# Reshaping a minibinder for human Hikeshi

Hikeshi is a human protein that carries Hsp70 chaperones into the nucleus during heat stress. The site addressed here combines an exposed phenylalanine on a strand, a short helix and the neighboring loops.

Target sequence: MFGCLVAGRLVQTAAQQVAEDKFVFDLPDYESINHVVVFMLGTIPFPEGMGGSVYFSYPDSNGMPVWQLLGFVTNGKPSAIFKISGLKSGEGSQHPFGAMNIVRTPSVAQIGISVELLDSMAQQTPVGNAAVSSVDSFTQFTQKMLDNFYNFASSFAVSQAQMTPSPSEMFIPANVVLKWYENFQRRLAQNPLFW

Starting minibinder, 83 residues: SPIQEEFEKLMERAEYYFEWAEKFYELGDKEYALLFFEFAARLFRKAAELAKKNNDPESYKEAIEYAEEAQKYAEEIQKELEK

The predicted pose of the binder on its target:
Amino acid sequence: MFGCLVAGRLVQTAAQQVAEDKFVFDLPDYESINHVVVFMLGTIPFPEGMGGSVYFSYPDSNGMPVWQLLGFVTNGKPSAIFKISGLKSGEGSQHPFGAMNIVRTPSVAQIGISVELLDSMAQQTPVGNAAVSSVDSFTQFTQKMLDNFYNFASSFAVSQAQMTPSPSEMFIPANVVLKWYENFQRRLAQNPLFW
Amino acid sequence: SPIQEEFEKLMERAEYYFEWAEKFYELGDKEYALLFFEFAARLFRKAAELAKKNNDPESYKEAIEYAEEAQKYAEEIQKELEK
């Protein structure tokens, strides 16, 4: 259903489903995290008139969870980047997770996704500017994501001598991936908002 | 009155989404701008229904005009995204 990505970490695709309409990801070592990406997995959209409210949770000074609305994902906005580095001392907001029996390690933060009617989502307001609005932050995240993608894709590159023809297999010459990567980096450096 | 208080809260929340939709559009996040203009339009229309129920035609007219403006921006952004 959903994925959660932190720069420099493996993507998480196995959310803990804590209710029919509620999903949770654990974020260990959350104090080192500046941004998180939440996105829809697979080909199954939200039902018509519905979307996902995205929350961030961390323990307060008493160890009680503090939940904050970050923003939304919908069929029309299937992925979003949220800044969480400024939220660790903020006040909680009303949230749908308070009555849930959620398994949690005491020092681990969580991302919560609640599937809701769009009308209900519209009646909430996210805390601060959780969506990325800084060019520098967006550029750094994009750079780290591109590095991760390039390293991952390059690990599957094969030499011409190693290729085995198969109708179901497709191969990418490694130099094409590198060329694209270098061009994209140069374009970002010249204009971080070209996208 | 409770109806007037609810009207004012809906208008304030709708204006929040309208203003942030404009900011997201300027930042190039057209998908999020579209979502927030749609949220604004929904909330302005709810406010208009309260004004109509409260027999307040000036507040009704104000809320509807804002809803139509938000919807117009959403429709324009949708066309840009379909190109």

All structures here are computed, and the effect of each change is inferred from a model's assessment of the interface, not measured.

At the start, the binder's second helix lays Leu35, Phe36 and Phe39 against target Phe72, while binder Asp29 and Arg42 form salt bridges with target Lys77 and Asp119. From the first helix, Arg13, Tyr16 and Tyr17 meet the target between Ala122 and Pro126.

## Round 1: Leu27Trp

Leu27, in the binder's first helix, has no stable contact with the target. Replacing it with tryptophan is predicted to be beneficial, and the change is kept.

Trp27 finds no lasting partner either. Binder Tyr32 now rests against target Phe72, but the contacts offer no direct explanation for the gain.

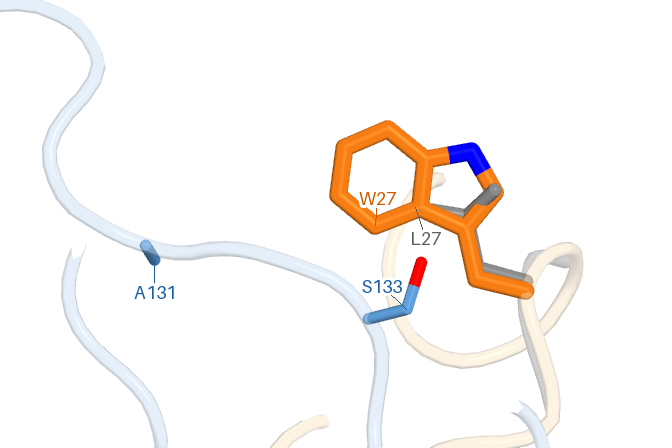
Leu27Trp near target Ala131 and Ser133, with the old side chain gray, the new one orange and target residues blue. Only one of the repeated predictions is pictured each time, with dashes for its possible hydrogen bonds; only those that persist from model to model count as bonds in the text.

## Round 2: Lys9Arg, Phe24Tyr, Trp27Leu

Among these first-helix residues, Phe24 grazes target Val132, while Lys9 and Trp27 hold no contact. The variant slightly underperforms the best design so far in silico and is dropped.

Tyr24 hydrogen-bonds to the backbone of target Ala131, Leu27 meets target Ser133, and Arg9 stays free. Added contacts evidently need not improve a prediction.

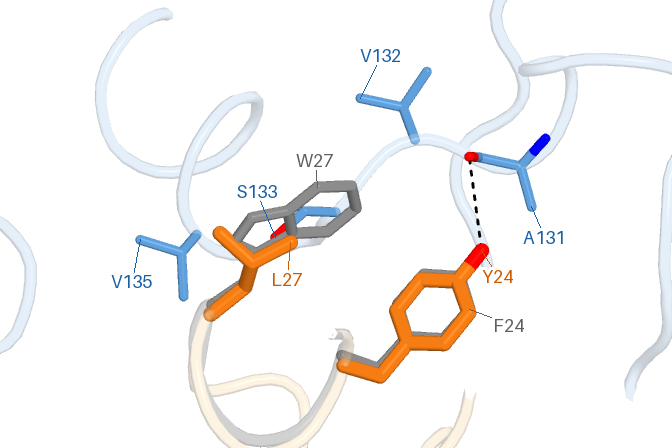
Trp27Leu and Phe24Tyr beside target Ala131, Val132, Ser133 and Val135.

## Round 3: Phe24Tyr, Trp27Leu, Arg45Lys

The same changes at 24 and 27 now accompany one at Arg45, a second-helix residue with no target partner. The set is predicted to be neutral and is not kept.

Tyr24 and Leu27 only brush the target around Ser133, and Lys45 remains unengaged, so the interface seems little altered.

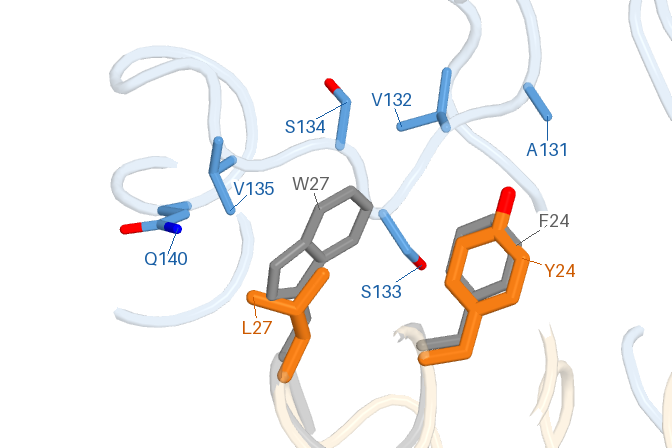
Trp27Leu and Phe24Tyr with target Ala131 through Val135 and Gln140.

## Round 4: Phe24Tyr, Trp27Tyr

Tyrosine replaces both Phe24, at the edge of target Val132, and the unengaged Trp27. The calculation shows no preference, so the round 1 design stays.

Tyr24 again bonds to the backbone of target Ala131, and Tyr27 lies against target Val135. These peripheral contacts appear to add little.

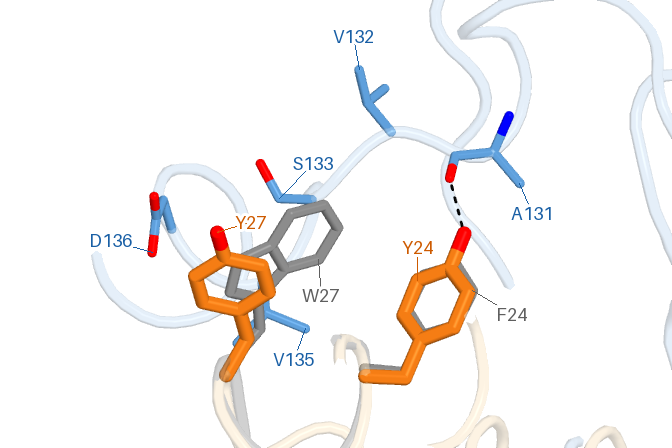
Trp27Tyr and Phe24Tyr near target Ala131, Val132, Ser133 and Val135.

## Round 5: Tyr16Trp, Phe24Tyr, Trp27Leu, Leu43Val

Binder Tyr16 rests on target Thr125 and Pro126, and Leu43, in the second helix, on target Ala122. Phe24 and Trp27 have little or no contact. Changing all four gives a predicted gain, and this becomes the best design so far.

Trp16 and Val43 keep their predecessors' partners, Tyr24 skims target Ala131, and Leu27 is free. Elsewhere, binder Trp20 reaches Ala131 and binder Lys46 hydrogen-bonds to target Gln123. Aromatic rings stack well on proline, so the broader indole may cover Pro126 better, though no variant isolates its contribution.

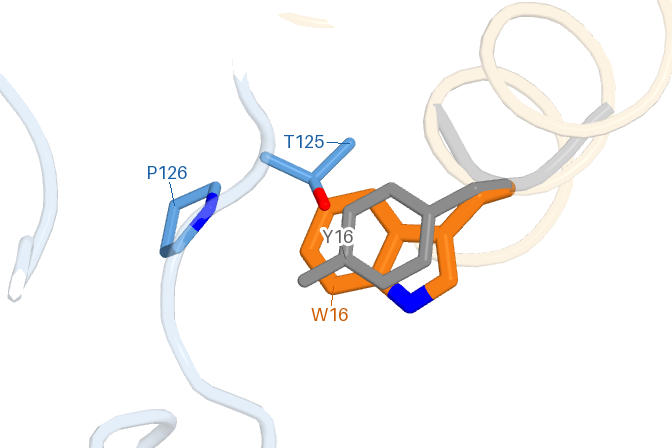
Tyr16Trp against target Thr125 and Pro126.

## Round 6: Phe36Tyr

Binder Phe36 sits against target Phe72. Adding a hydroxyl is predicted to be harmless but no help, and phenylalanine stays.

Tyr36 preserves the ring contact and hydrogen-bonds to target Asn129, which binder Trp16, Trp20 and Tyr24 also reach. Losses may offset this, including the contact of binder Tyr17 with Phe72.

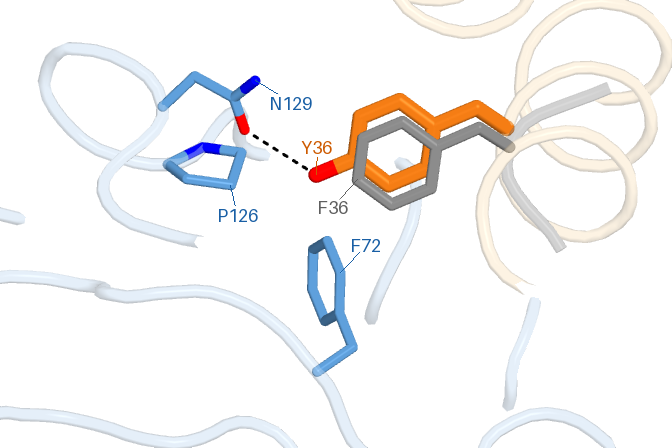
Phe36Tyr among target Phe72, Pro126 and Asn129.

## Round 7: Trp16Tyr, Glu26Asp, Leu27Trp

In the first helix, Trp16 covers target Thr125 and Pro126, whereas Glu26 and Leu27 have no regular partners. The variant performs about as well in silico as the best design so far, which is retained.

Tyr16 keeps both contacts and bonds to the Pro126 backbone, and Asp26 is free. Trp27 now spreads over target Ala131, Val132 and Ser133, its backbone bonding to Ser134. Binder Tyr17, Val43 and Lys46 each give up an interaction, perhaps cancelling any benefit.

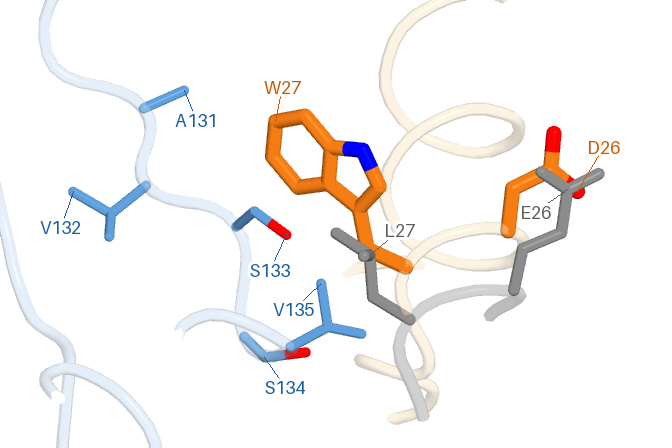
Leu27Trp and Glu26Asp alongside target Ala131 through Val135.

## Round 8: Leu27Trp, Lys30Glu, Phe36Tyr

Leu27 and the second helix's Lys30 lack stable contacts, while Phe36 touches target Phe72. There is neither a predicted gain nor a loss, and the changes are set aside.

Trp27 again covers target Ala131 to Ser133, Tyr36 stays on Phe72, and Glu30 is unengaged. In a possible trade-off, binder Arg13 loses its packing on target Thr125 and a hydrogen bond to Gln123.

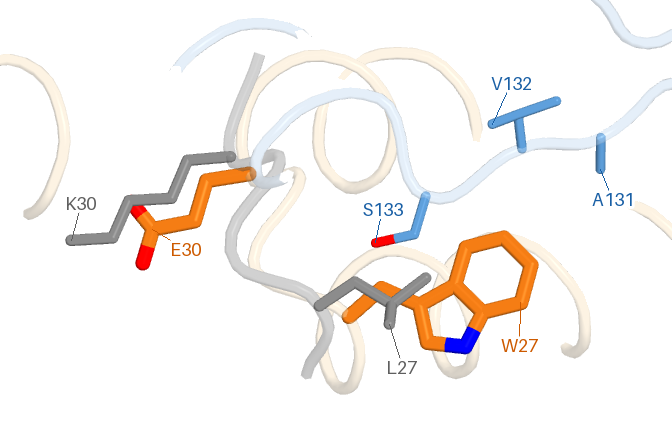
Leu27Trp and Lys30Glu, shown with target Ala131, Val132 and Ser133.

## Round 9: Leu10Met, Trp16Tyr

Leu10, in the first helix, just reaches target Gln123, and Trp16 lies on target Thr125 and Pro126. This pair of changes is strongly disfavored by the calculation and is discarded.

Neither Met10 nor Tyr16 holds a contact, and binder Arg13 and Tyr17 lose interactions too, suggesting that this part of the helix loosens from the target. Tyr16 sits well in round 7, so tyrosine alone is an insufficient explanation.

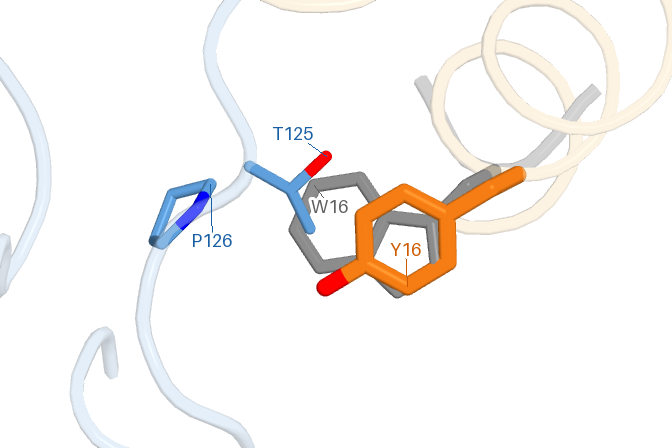
Trp16Tyr with target Thr125 and Pro126.

## Round 10: Leu27Trp, Lys46Arg

Leu27 is unengaged, while Lys46, in the second helix, touches and hydrogen-bonds to target Gln123. The predicted effect is neutral, leaving the round 5 design in place.

Arg46, another long hydrogen-bond donor, does the lysine's job. Trp27 covers target Ala131 to Ser133, but binder Arg13 loses a bond to Gln123, which may even things out.

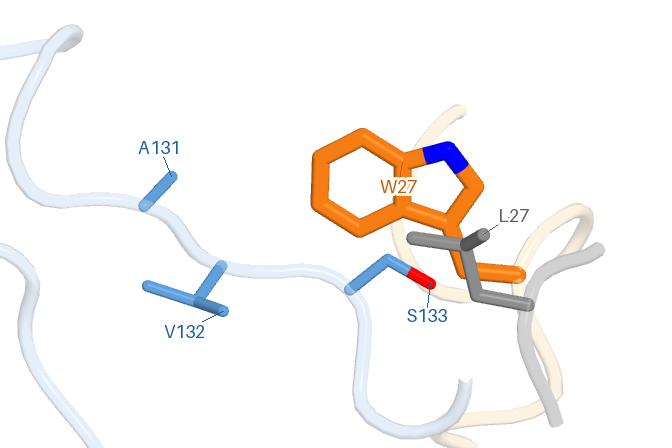
Leu27Trp next to target Ala131, Val132 and Ser133.

## Round 11: Lys23Arg, Glu26Asp, Leu27Trp, Phe36Tyr

Lys23, Glu26 and Leu27 in the first helix make no persistent contact, and Phe36 leans on target Phe72. The combination outperforms the best design so far in silico, and all four changes are carried forward.

Trp27 lies across target Ala131 to Ser133 with a backbone hydrogen bond to Ser134. Tyr36 keeps Phe72, binder Tyr32 gains target Ala80, and Arg23 and Asp26 are free. Unlike in rounds 7, 8 and 10, Trp27 engages the loop with nothing lost elsewhere. That may explain the gain, although no single change can be credited.

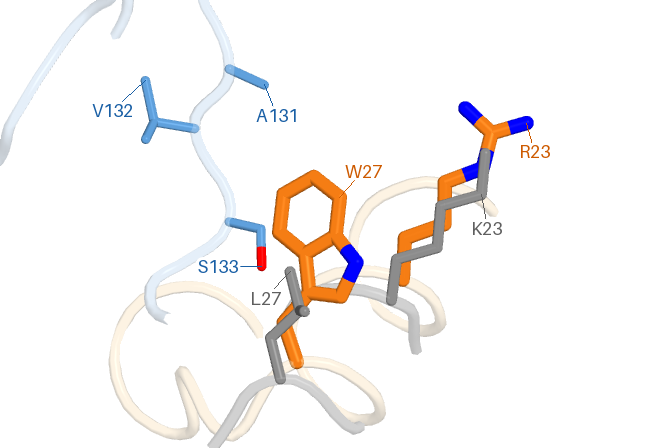
Leu27Trp and Lys23Arg near target Ala131, Val132 and Ser133.

## Round 12: Leu10Met

Binder Leu10 now has no regular target partner. Methionine here is predicted to be neutral and is not adopted.

Met10 makes no contact either. Binder Arg13 gains a bond to the backbone of target Ala122, while Trp27 loses its bond to target Ser134. The loss in round 9 thus probably depends on the pairing of changes or the surrounding sequence.

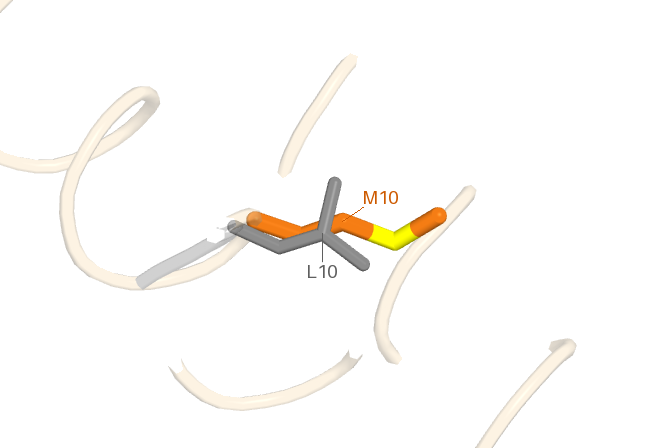
Leu10Met, with no target residue close enough to be drawn.

## Round 13: Tyr17His, Asp26Glu, Lys30Glu

Binder Tyr17 touches target Phe72, Ala122, Thr125 and Pro126 and bonds to the Gln124 backbone. Asp26 and Lys30 have no partners. The variant is neither favored nor disfavored by the calculation, and is not kept.

His17 retains Thr125 and bonds to the backbones of both Ala122 and Gln124, while the two glutamates stay free. The smaller ring may make up in hydrogen bonding what it gives up in packing.

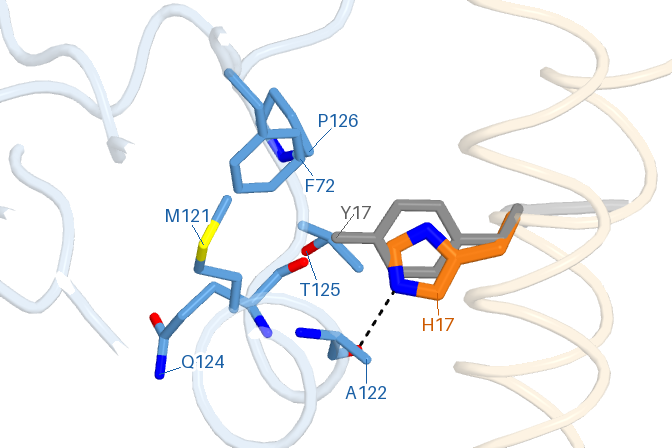
Tyr17His among target Phe72, Ala122, Gln124, Thr125 and Pro126.

## Round 14: Trp20His

Trp20, in the first helix, rests on target Gly128 and Ala131. Histidine in its place is predicted to be deleterious, so tryptophan stays.

His20 makes no lasting contact, and binder Arg13, Trp27 and Tyr32 lose their packing on target Thr125, Val132 and Ala80, respectively, despite some new contacts elsewhere. Glycine and alanine offer little side chain to meet, so reaching them probably takes a large ring.

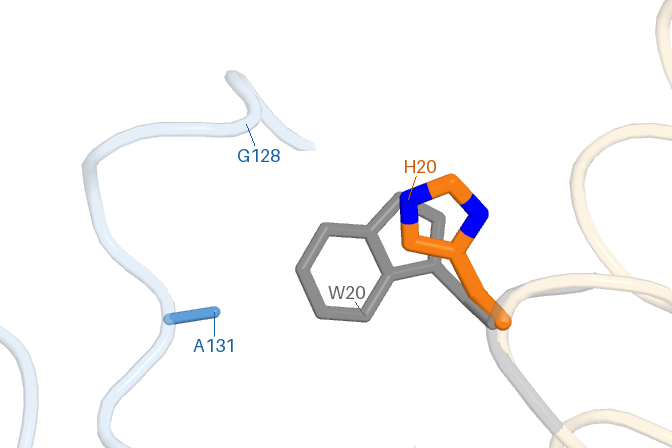
Trp20His opposite target Gly128 and Ala131.

## The resulting design

The best design overall comes from round 11: SPIQEEFEKLMERAEWYFEWAERYYDWGDKEYALLYFEFAARVFRKAAELAKKNNDPESYKEAIEYAEEAQKYAEEIQKELEK

It carries Tyr16Trp, Lys23Arg, Phe24Tyr, Glu26Asp, Leu27Trp, Phe36Tyr and Leu43Val. It shows a large predicted gain over the start, and its interface is modelled with confidence.

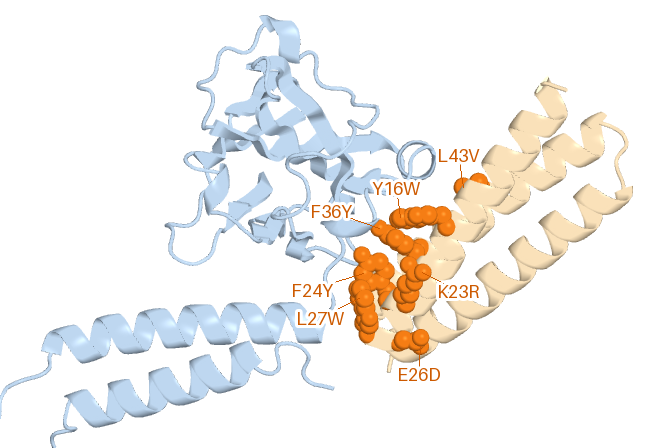
The whole final complex, with the target pale blue, the binder pale orange and side chains that differ from the start as orange spheres.

## What Hikeshi wants from a binder

The predictions favor a hydrophobic core around target Phe72, formed by binder Tyr32, Leu35, Phe39 and either phenylalanine or tyrosine at 36. Salt bridges from binder Asp29 and Arg42 to target Lys77 and Asp119 flank it. Of these positions only 36 is varied, so the other roles rest on modelled contacts alone.

Along the target's loop, the favored design uses broad rings: Trp16 on target Thr125 and Pro126, Trp20 on Gly128 and Ala131, and Trp27 on Ala131 to Ser133. Binder position 17 accepts tyrosine or histidine, both able to bond to the target backbone, and Arg13 bonds to target Gln123.

The predictions argue against shrinking Trp20 to histidine or pairing Met10 with Tyr16. They also give little reward for new contacts that come at the expense of those made by binder Arg13 and Tyr17.